Mutations in a minibinder against a Flavobacterium methyltransferase

The starting design is a 75-residue minibinder modelled against a class I SAM-dependent methyltransferase from Flavobacterium psychrophilum, possibly a single domain of that protein. The structures and binding outcomes described here are all computed predictions, not measurements.

Target: MTRIEVLNTIINKKNVKNYLEIGVNRGKCLFNIVGPENRFAVDPFFNFNLWKKIKAGIKNSGNFKNKYFEVTSDDFFANNQTLLSKNKLDLAFIDGLHTYKQSLQDTLNTVKYLDEKGIIVLHDCNPLDHLAAYPAHSIDEARQD

Starting design: MARRRRRRRIILFNDDPGDGPLLPVASLDYSIDPEGTIRATIRGSSDFSEDLVEAAAEFLEDLAEMLREMARRAR

Backbone model:
């Protein structure tokens, strides 16, 4: 199952309305997302132009609802608190072009605005950087309070 | 009142499947009770190497600890 198929399956099964994508690049994932009414796209450098956005919207009309934020994820969360508080996220996809630390920070920031039943999908988060930093091992297979 | 309790899920997928399927390596399920206490369960996949699953679980453990700290400060 491709990342697009995974995300669209979640969107359909969970009736996702508010979708966030961090790490959009060429839009290969975003432009194939179907269903959400609010679609927030965050990347410091989108690798597409206005004509690509228009063509994507013709192929998949949900793309006309995309809100594009060509900023870092840190700046996005710092400057859009009201928007995210009004539109709690049902699904977020964090594509790991980031370091371990940045992936943690993006996830934590996303949780602040996540709906009570919201889902975060992480891809390419590079957990091996954590192992390279120190040899700590902790397996908590089922931790309950 | 009881209907307000919901579980959030954070799913970590394999780093680069190439042409293969995107598969979950580990997941974190958590909820926040009315007092701000976080209950968390981390599950690893048996379909991946122990080293990858352990690394993914450590990331989710770090995340769970950060969530608990955030919840404590919000009180």
């Amino acid at each position: 199952m491709t990342r697009i198929e995974v995300l669209n399956t979640i969107i359909n099964k969970k009736n996702v309305k508010n979708y966030l994508e961090i790490g959009v690049n060429r839009g290969k994932c975003l432009f194939n997302i179907v269903g959400p009414e609010n679609r927030f796209a965050v990347d410091p450098f989108f690798n597409f132009n206005l004509w690509k956005k228009i063509k994507a919207g013709i192929k998949n009309s949900g793309n006309f609802k995309n809100k594009y934020f060509e900023v870092t994820s840190d700046d996005f969360f710092a400057n859009n608190q009201t928007l995210l508080s009004k539109n709690k996220l049902d699904l977020a996809f964090i594509d790991g072009l980031h370091t371990y630390k940045q992936s943690l920070q993006d996830t934590l920031n996303t949780v602040k605005y996540l709906d009570e039943k919201g889902i975060i999908v992480l891809h390419d988060c590079n957990p091996l950087d954590h192992l390279a930093a120190y040899p700590a091992h902790s397996i908590d297979e089922a931790r309950q309070d | 009142m009881a209907r307000r309790r919901r579980r959030r899920r954070i799913i970590l997928f394999n780093d680069d499947p190439g042409d293969g399927p995107l598969l979950p390596v580990a997941s974190l399920d958590y909820s926040i009770d009315p007092e701000g206490t976080i209950r968390a369960t981390i599950r690893g996949s048996s379909d991946f190497s122990e080293d990858l699953v352990e690394a993914a679980a450590e990331f989710l453990e770090d995340l769970a600890e950060m969530l608990r700290e955030m919840a404590r400060r919000a009180r």

The binder's first strand pairs with the target backbone at G118, I120 and L122, and its second strand meets the target's N-terminus. Its helix lays F59, L63, M66, L67 and M70 along a largely hydrophobic target surface that includes Y100, L104, T107, L108 and V111. Each mutant is compared with the parent, the best design at that point.

1. E58H + D62Y + L67W alters the binder helix. E58 grazes target Y100, H130 and L131, D62 hydrogen-bonds to target Y100 and touches L104, and L67 rests on target L108 and V111. The mutant underperforms in silico and cannot be placed reliably on the target. The added rings may crowd the helix interface, but their effects cannot be separated.

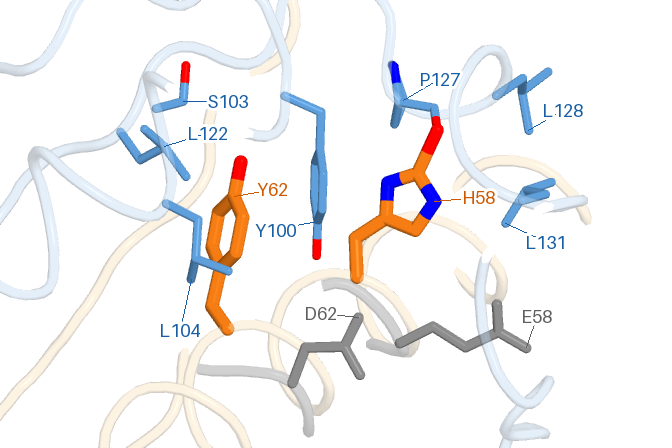
D62Y and E58H near target Y100, L104 and L131, with old side chains gray, new ones orange and target residues blue. Here and below, any dashes link polar atoms that lie close in one sampled model; the text follows the consensus of the predictions, so the two can differ.

2. A56Y enlarges a helix residue that only brushes target P127. Computed binding stays about level. The tyrosine lies against target C125 and P127, and binder F59 also reaches C125, while binder I10 loses target T107. There appears to be room for a ring here, but little to gain.

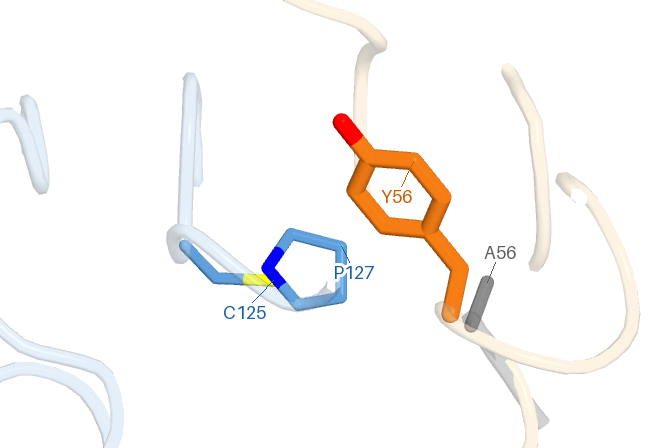
A56Y with target C125 and P127.

3. R4Y changes a residue in the binder's N-terminal loop that has no stable target contact. It is predicted to be harmless. The tyrosine finds no lasting partner either, which probably explains the indifference, and binder A55 slips off target P127.

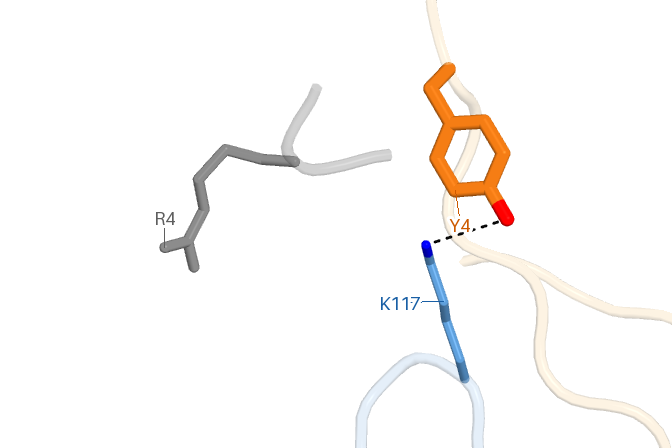
R4Y near target K117, with the old binder superposed on the new pose.

4. P21D replaces a second-strand proline that lightly touches target M1. The mutation is predicted to strengthen binding and is carried forward. D21 sits against M1 and hydrogen-bonds to its backbone. Binder D15 gains a hydrogen bond to target H123 and no longer lies close to the like-charged target D124, although binder A55 loses target P127. A polar anchor at the target's N-terminus and reduced repulsion could both contribute.

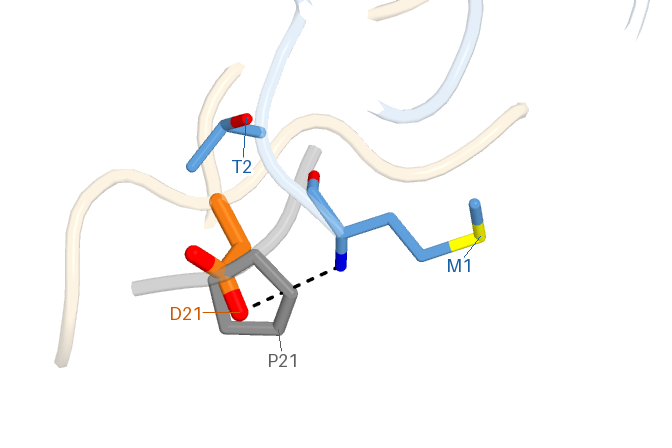
P21D with target M1 and T2.

5. R8M + I38V + L67K spans two binder strands and the helix. R8 hydrogen-bonds to the backbone of target L114 and D115 and contacts L114 and E116. I38 skims target D145, and L67 covers target L108 and V111. Computed binding falls sharply, and no dependable pose emerges. Placing lysine's charge on a hydrophobic patch is a plausible cause, though this mutant does not isolate it.

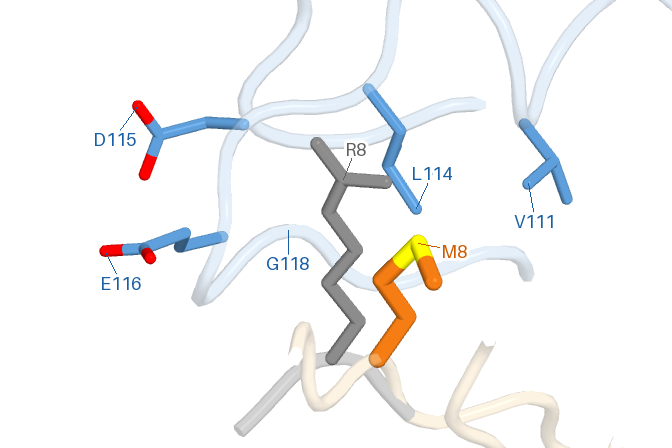
R8M with target V111, L114, D115 and E116.

6. L22F alters a second-strand residue that shares a backbone hydrogen bond with target M1 and leans on target R3 and H123. The mutant outperforms the parent in silico by a wide margin and replaces it. F22 keeps those contacts and adds target V6, F93 and V121, while binder D21 loses its close fit against M1. The larger aromatic side chain probably fills a hydrophobic hollow that leucine leaves partly empty.

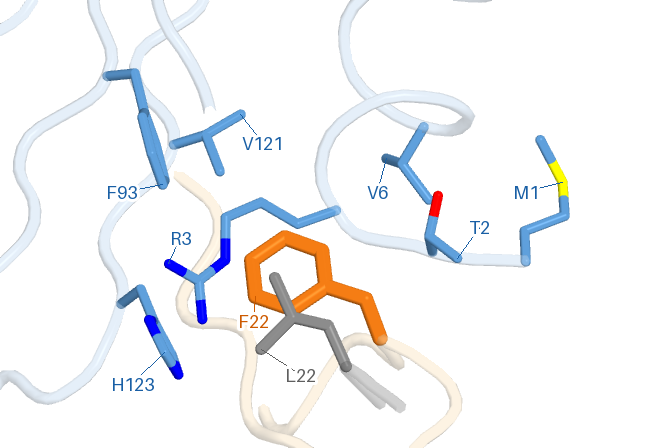
L22F among target R3, V6, F93, V121 and H123.

7. D51E lengthens an acidic helix residue in marginal contact with target L128. By the model, the mutant is about as likely to bind as the parent. Glutamate touches L128 just as lightly, so the same charge on a longer arm seems to find no new partner.

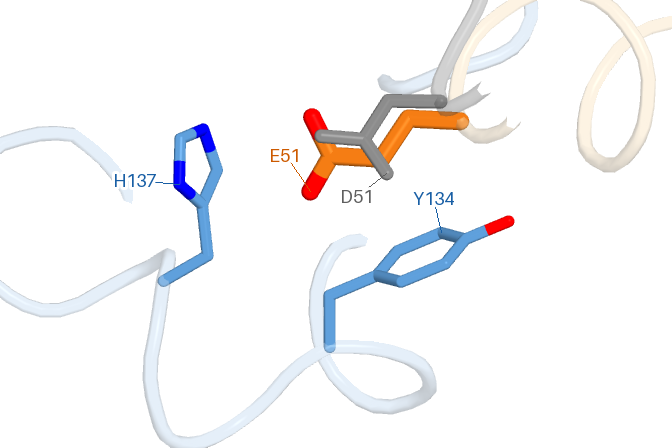
D51E with target Y134 and H137.

8. Y30M replaces a second-strand tyrosine that grazes target V111. The mutation is predicted to be very harmful, and the model cannot settle on a bound arrangement. So slight a contact does not explain the loss. The ring may instead support the binder's own fold.

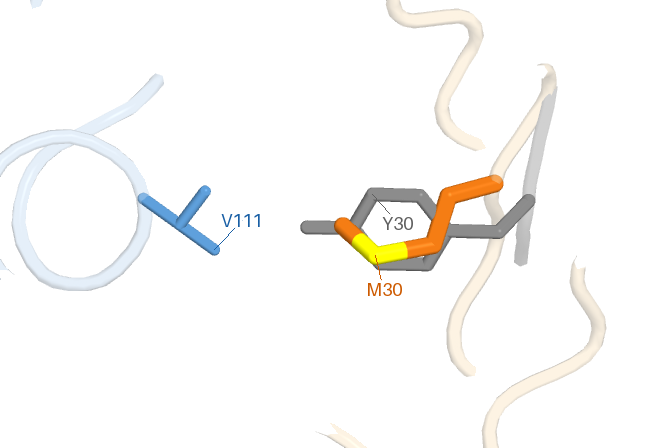
Y30M with target V111.

9. R8M, now alone, removes the binder arginine that contacts target L114 and E116 and hydrogen-bonds to the L114 and D115 backbone. Computed binding is essentially unchanged. M8 nestles against target V111 and L114. Binder R6 trades its salt bridge with target E116 for hydrogen bonds to the target backbone, and binder R7 pairs with the E116 backbone, which may compensate. The loss in mutant 5 therefore probably involves I38V or L67K.

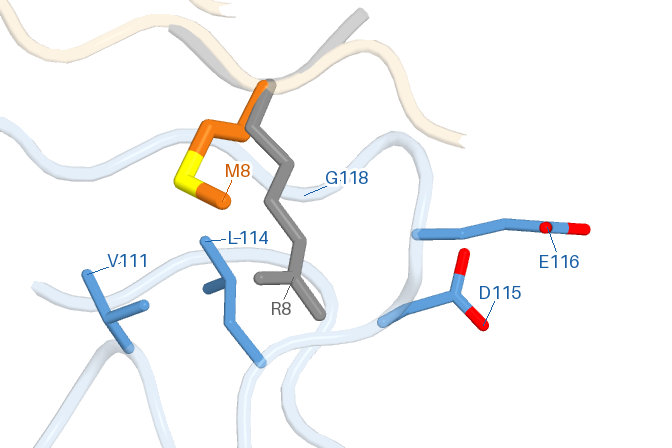
R8M beside target V111, L114 and E116.

10. I10T puts a smaller, polar side chain in the first strand, where isoleucine lies against target T107 and I120. It is predicted to weaken binding greatly. The pose shifts, and T10 touches target I120 and L122. Binder F22 loses target F93, and binder R6 loses target E116, whose backbone now pairs with binder R8. Threonine keeps the branched shape that suits strands, so the likely cost is less nonpolar bulk and a hydroxyl in hydrophobic surroundings.

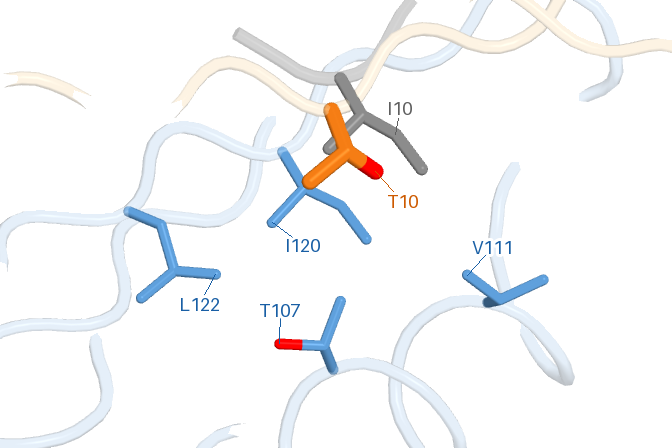
I10T with target T107, V111, I120 and L122.

11. F13L shrinks a first-strand residue that contacts target V6 and V121 and pairs with the L122 backbone. The mutant performs like the parent in silico. L13 keeps V121 and the pairing but loses V6, and binder F22 loses target V6 and F93. Binder D15 rearranges its hydrogen bonds around target H123 and D124, again nearing the latter's negative charge. An aromatic ring seems unnecessary at position 13.

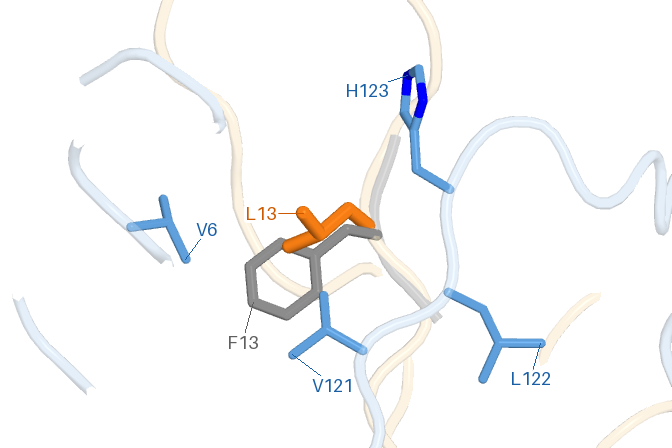
F13L with target V6, V121, L122 and H123.

12. L63M changes a helix residue seated on target L104, T107 and L108. The substitution is predicted to be harmless. Methionine reaches the same residues, although binder L67 loses L108. A flexible hydrophobic chain of similar volume apparently fits as well as leucine.

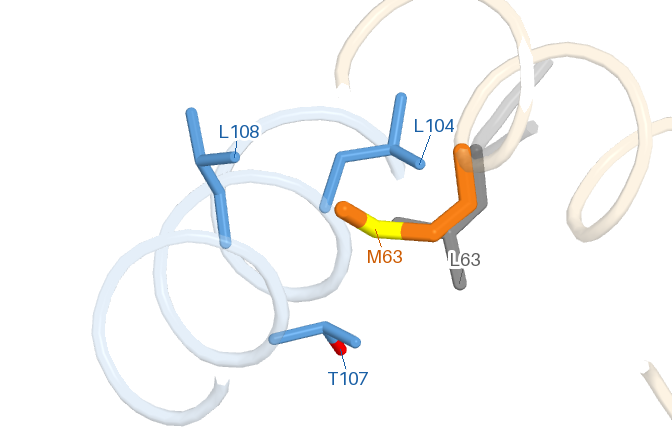
L63M with target L104, T107 and L108.

13. L63F puts a ring in place of the same binder leucine, over target L104, T107 and L108. Computed binding goes down. F63 touches target T107, L108 and V111 but not L104, and binder L67 loses both L108 and V111. Binder F59 gains a backbone hydrogen bond to target Y100. The rigid ring is probably too bulky, intruding on the surface that L67 normally covers.

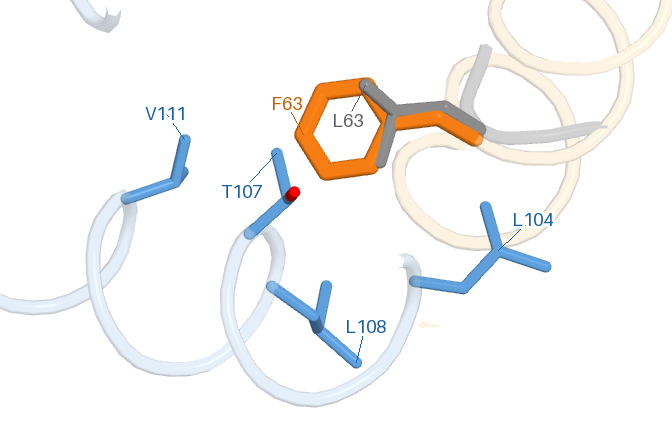
L63F with target L104, T107, L108 and V111.

14. R39L removes a charge from the binder's third strand, at a position without persistent target contacts. Predicted binding holds steady. Leucine just reaches target Q144, and binder R68 forms a salt bridge with target D145. These peripheral contacts seem to count for little.

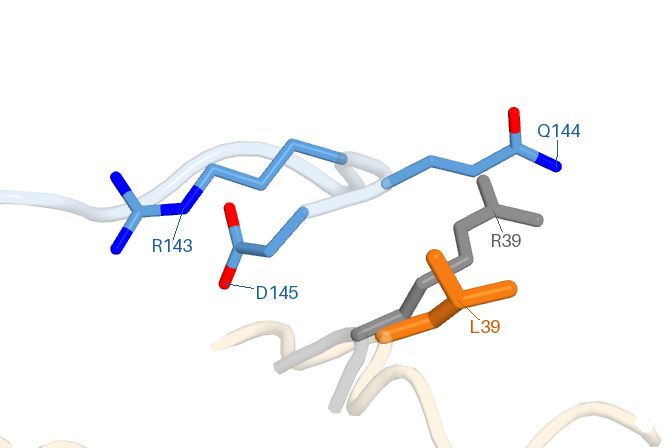
R39L near target R143, Q144 and D145.

15. A40V + G44S + V53D changes third-strand and helix residues, none in steady contact with the target. The mutant is less likely to bind, by the model. The new side chains make no stable target contacts either. Binder L67 loses target L108, but that also happens harmlessly in mutant 12, so the contacts offer no explanation. Strain within the binder is possible.

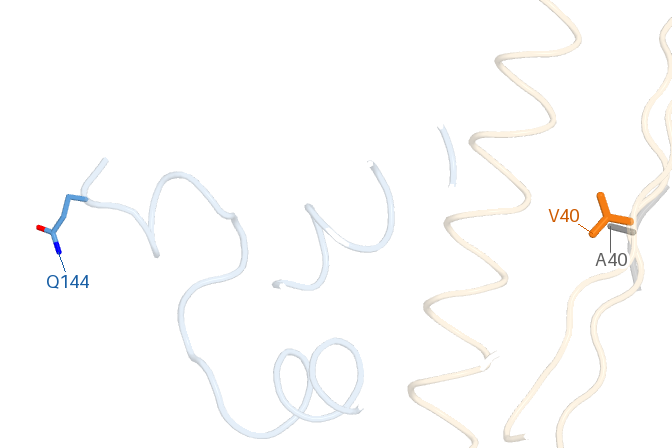
A40V near target Q144.

16. A64S adds a hydroxyl to a helix residue that does not consistently touch the target. Computed binding changes little. The pose shifts, but serine also stays clear of the target, suggesting that this small side chain matters little to the interface.

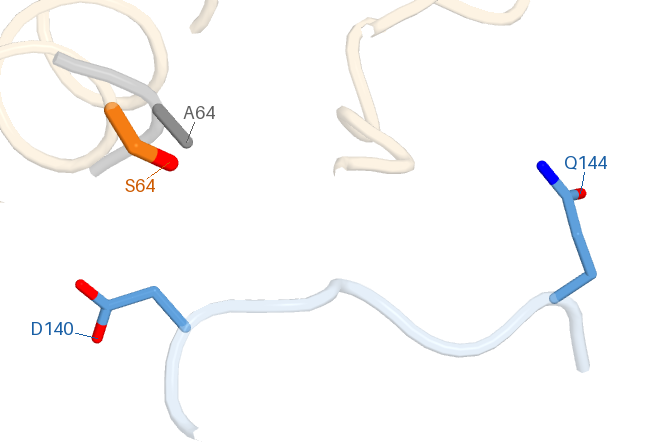
A64S near target D140 and Q144.

17. R9D + A40L + D62Y alters two binder strands and the helix. R9 pairs through its backbone with target G118 and I120, A40 has no regular target partner, and D62 hydrogen-bonds to target Y100 and touches L104. The mutant underperforms heavily in silico, leaving its placement uncertain. Aspartate is a poor strand former and might loosen the pairing. D62Y also occurs in mutant 1 and position 40 is enlarged in mutant 15, so each mutation is suspect.

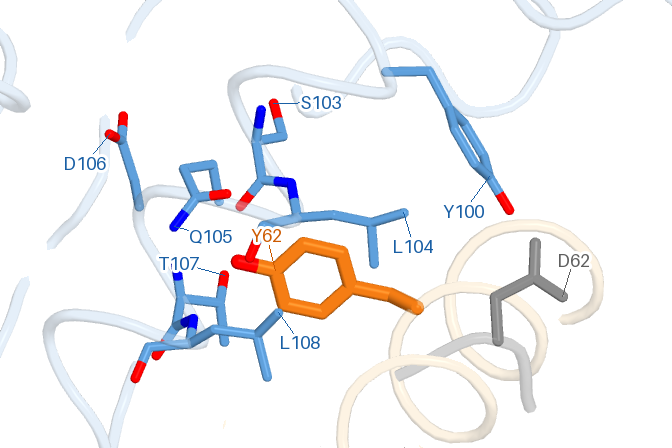
D62Y near target Y100, S103 and L104, with the mutant superposed on the parent's pose.

18. R9Q + F13M + L63V changes the first strand and the helix. Binder R9 pairs with target G118 and I120, F13 contacts target V6 and V121 and pairs with L122, and L63 sits on target L104, T107 and L108. The combination is predicted to be helpful and becomes the parent. Q9 preserves the pairing, while M13 keeps the phenylalanine's contacts and adds a backbone hydrogen bond with target D124. V63 retains L104 and T107 but gives up L108, and binder M66 and L67 lose target L104 and L108, respectively. Longer strand pairing may explain the gain, but no single mutation can be credited.

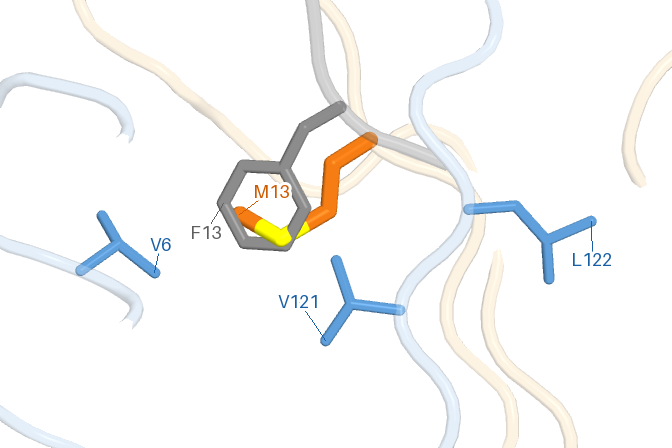
F13M with target V6, V121 and L122.

19. M66A trims a helix residue that rests on target L108. The mutant matches the parent in silico and is not kept. Alanine still touches L108, so the rest of the methionine side chain probably contributes little.

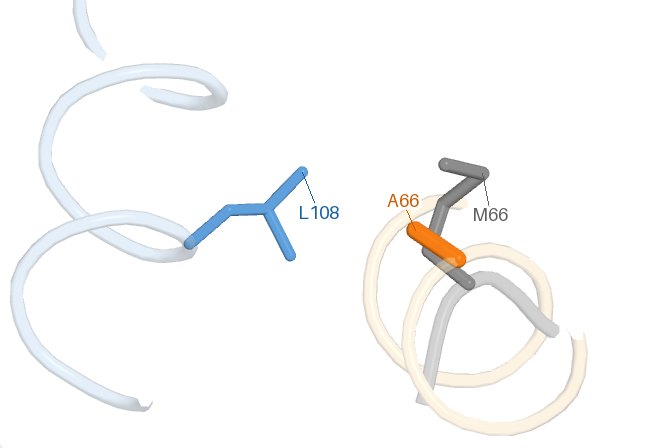
M66A with target L108.

The best design overall is mutant 18, which carries R9Q + F13M + D21's parent mutation P21D + L22F + L63V. It has a confidently modelled interface and is predicted to bind far better than the starting design.

Final design: MARRRRRRQIILMNDDPGDGDFLPVASLDYSIDPEGTIRATIRGSSDFSEDLVEAAAEFLEDVAEMLREMARRAR

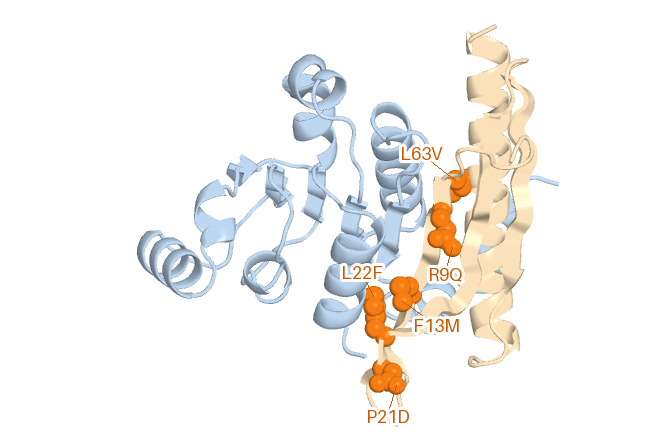
The final complex, with the target pale blue, the binder pale orange and side chains that differ from the start as orange spheres.

The predictions favor a binder strand that pairs along the target's edge from E116 to D124, supported by well-fitted hydrophobic side chains. Binder position 10 does much better with isoleucine than threonine against target T107 and I120, whereas position 13 accepts phenylalanine, leucine or methionine over target V121. The clearest single gain is phenylalanine at binder position 22, among target V6, F93, V121 and H123. Beside it, aspartate at position 21 is favored for reaching the backbone of target M1.

Along the binder helix, the best design keeps F59 against target Y100, L104 and L122, D62 bonded to target Y100, and L67 on target V111, though none is tested alone. Position 63 suits a medium or small nonaromatic hydrophobic residue facing target L104 and T107. Binder positions 4, 8, 39, 51, 56, 64 and 66 tolerate the substitutions tried individually. The predictions argue against a polar side chain at binder position 10, a ring at 63 and replacing binder Y30 with methionine. Less certainly, they disfavor aspartate at 9, bulk at 40 or 62, and charge or bulk at 67, all seen only in combinations.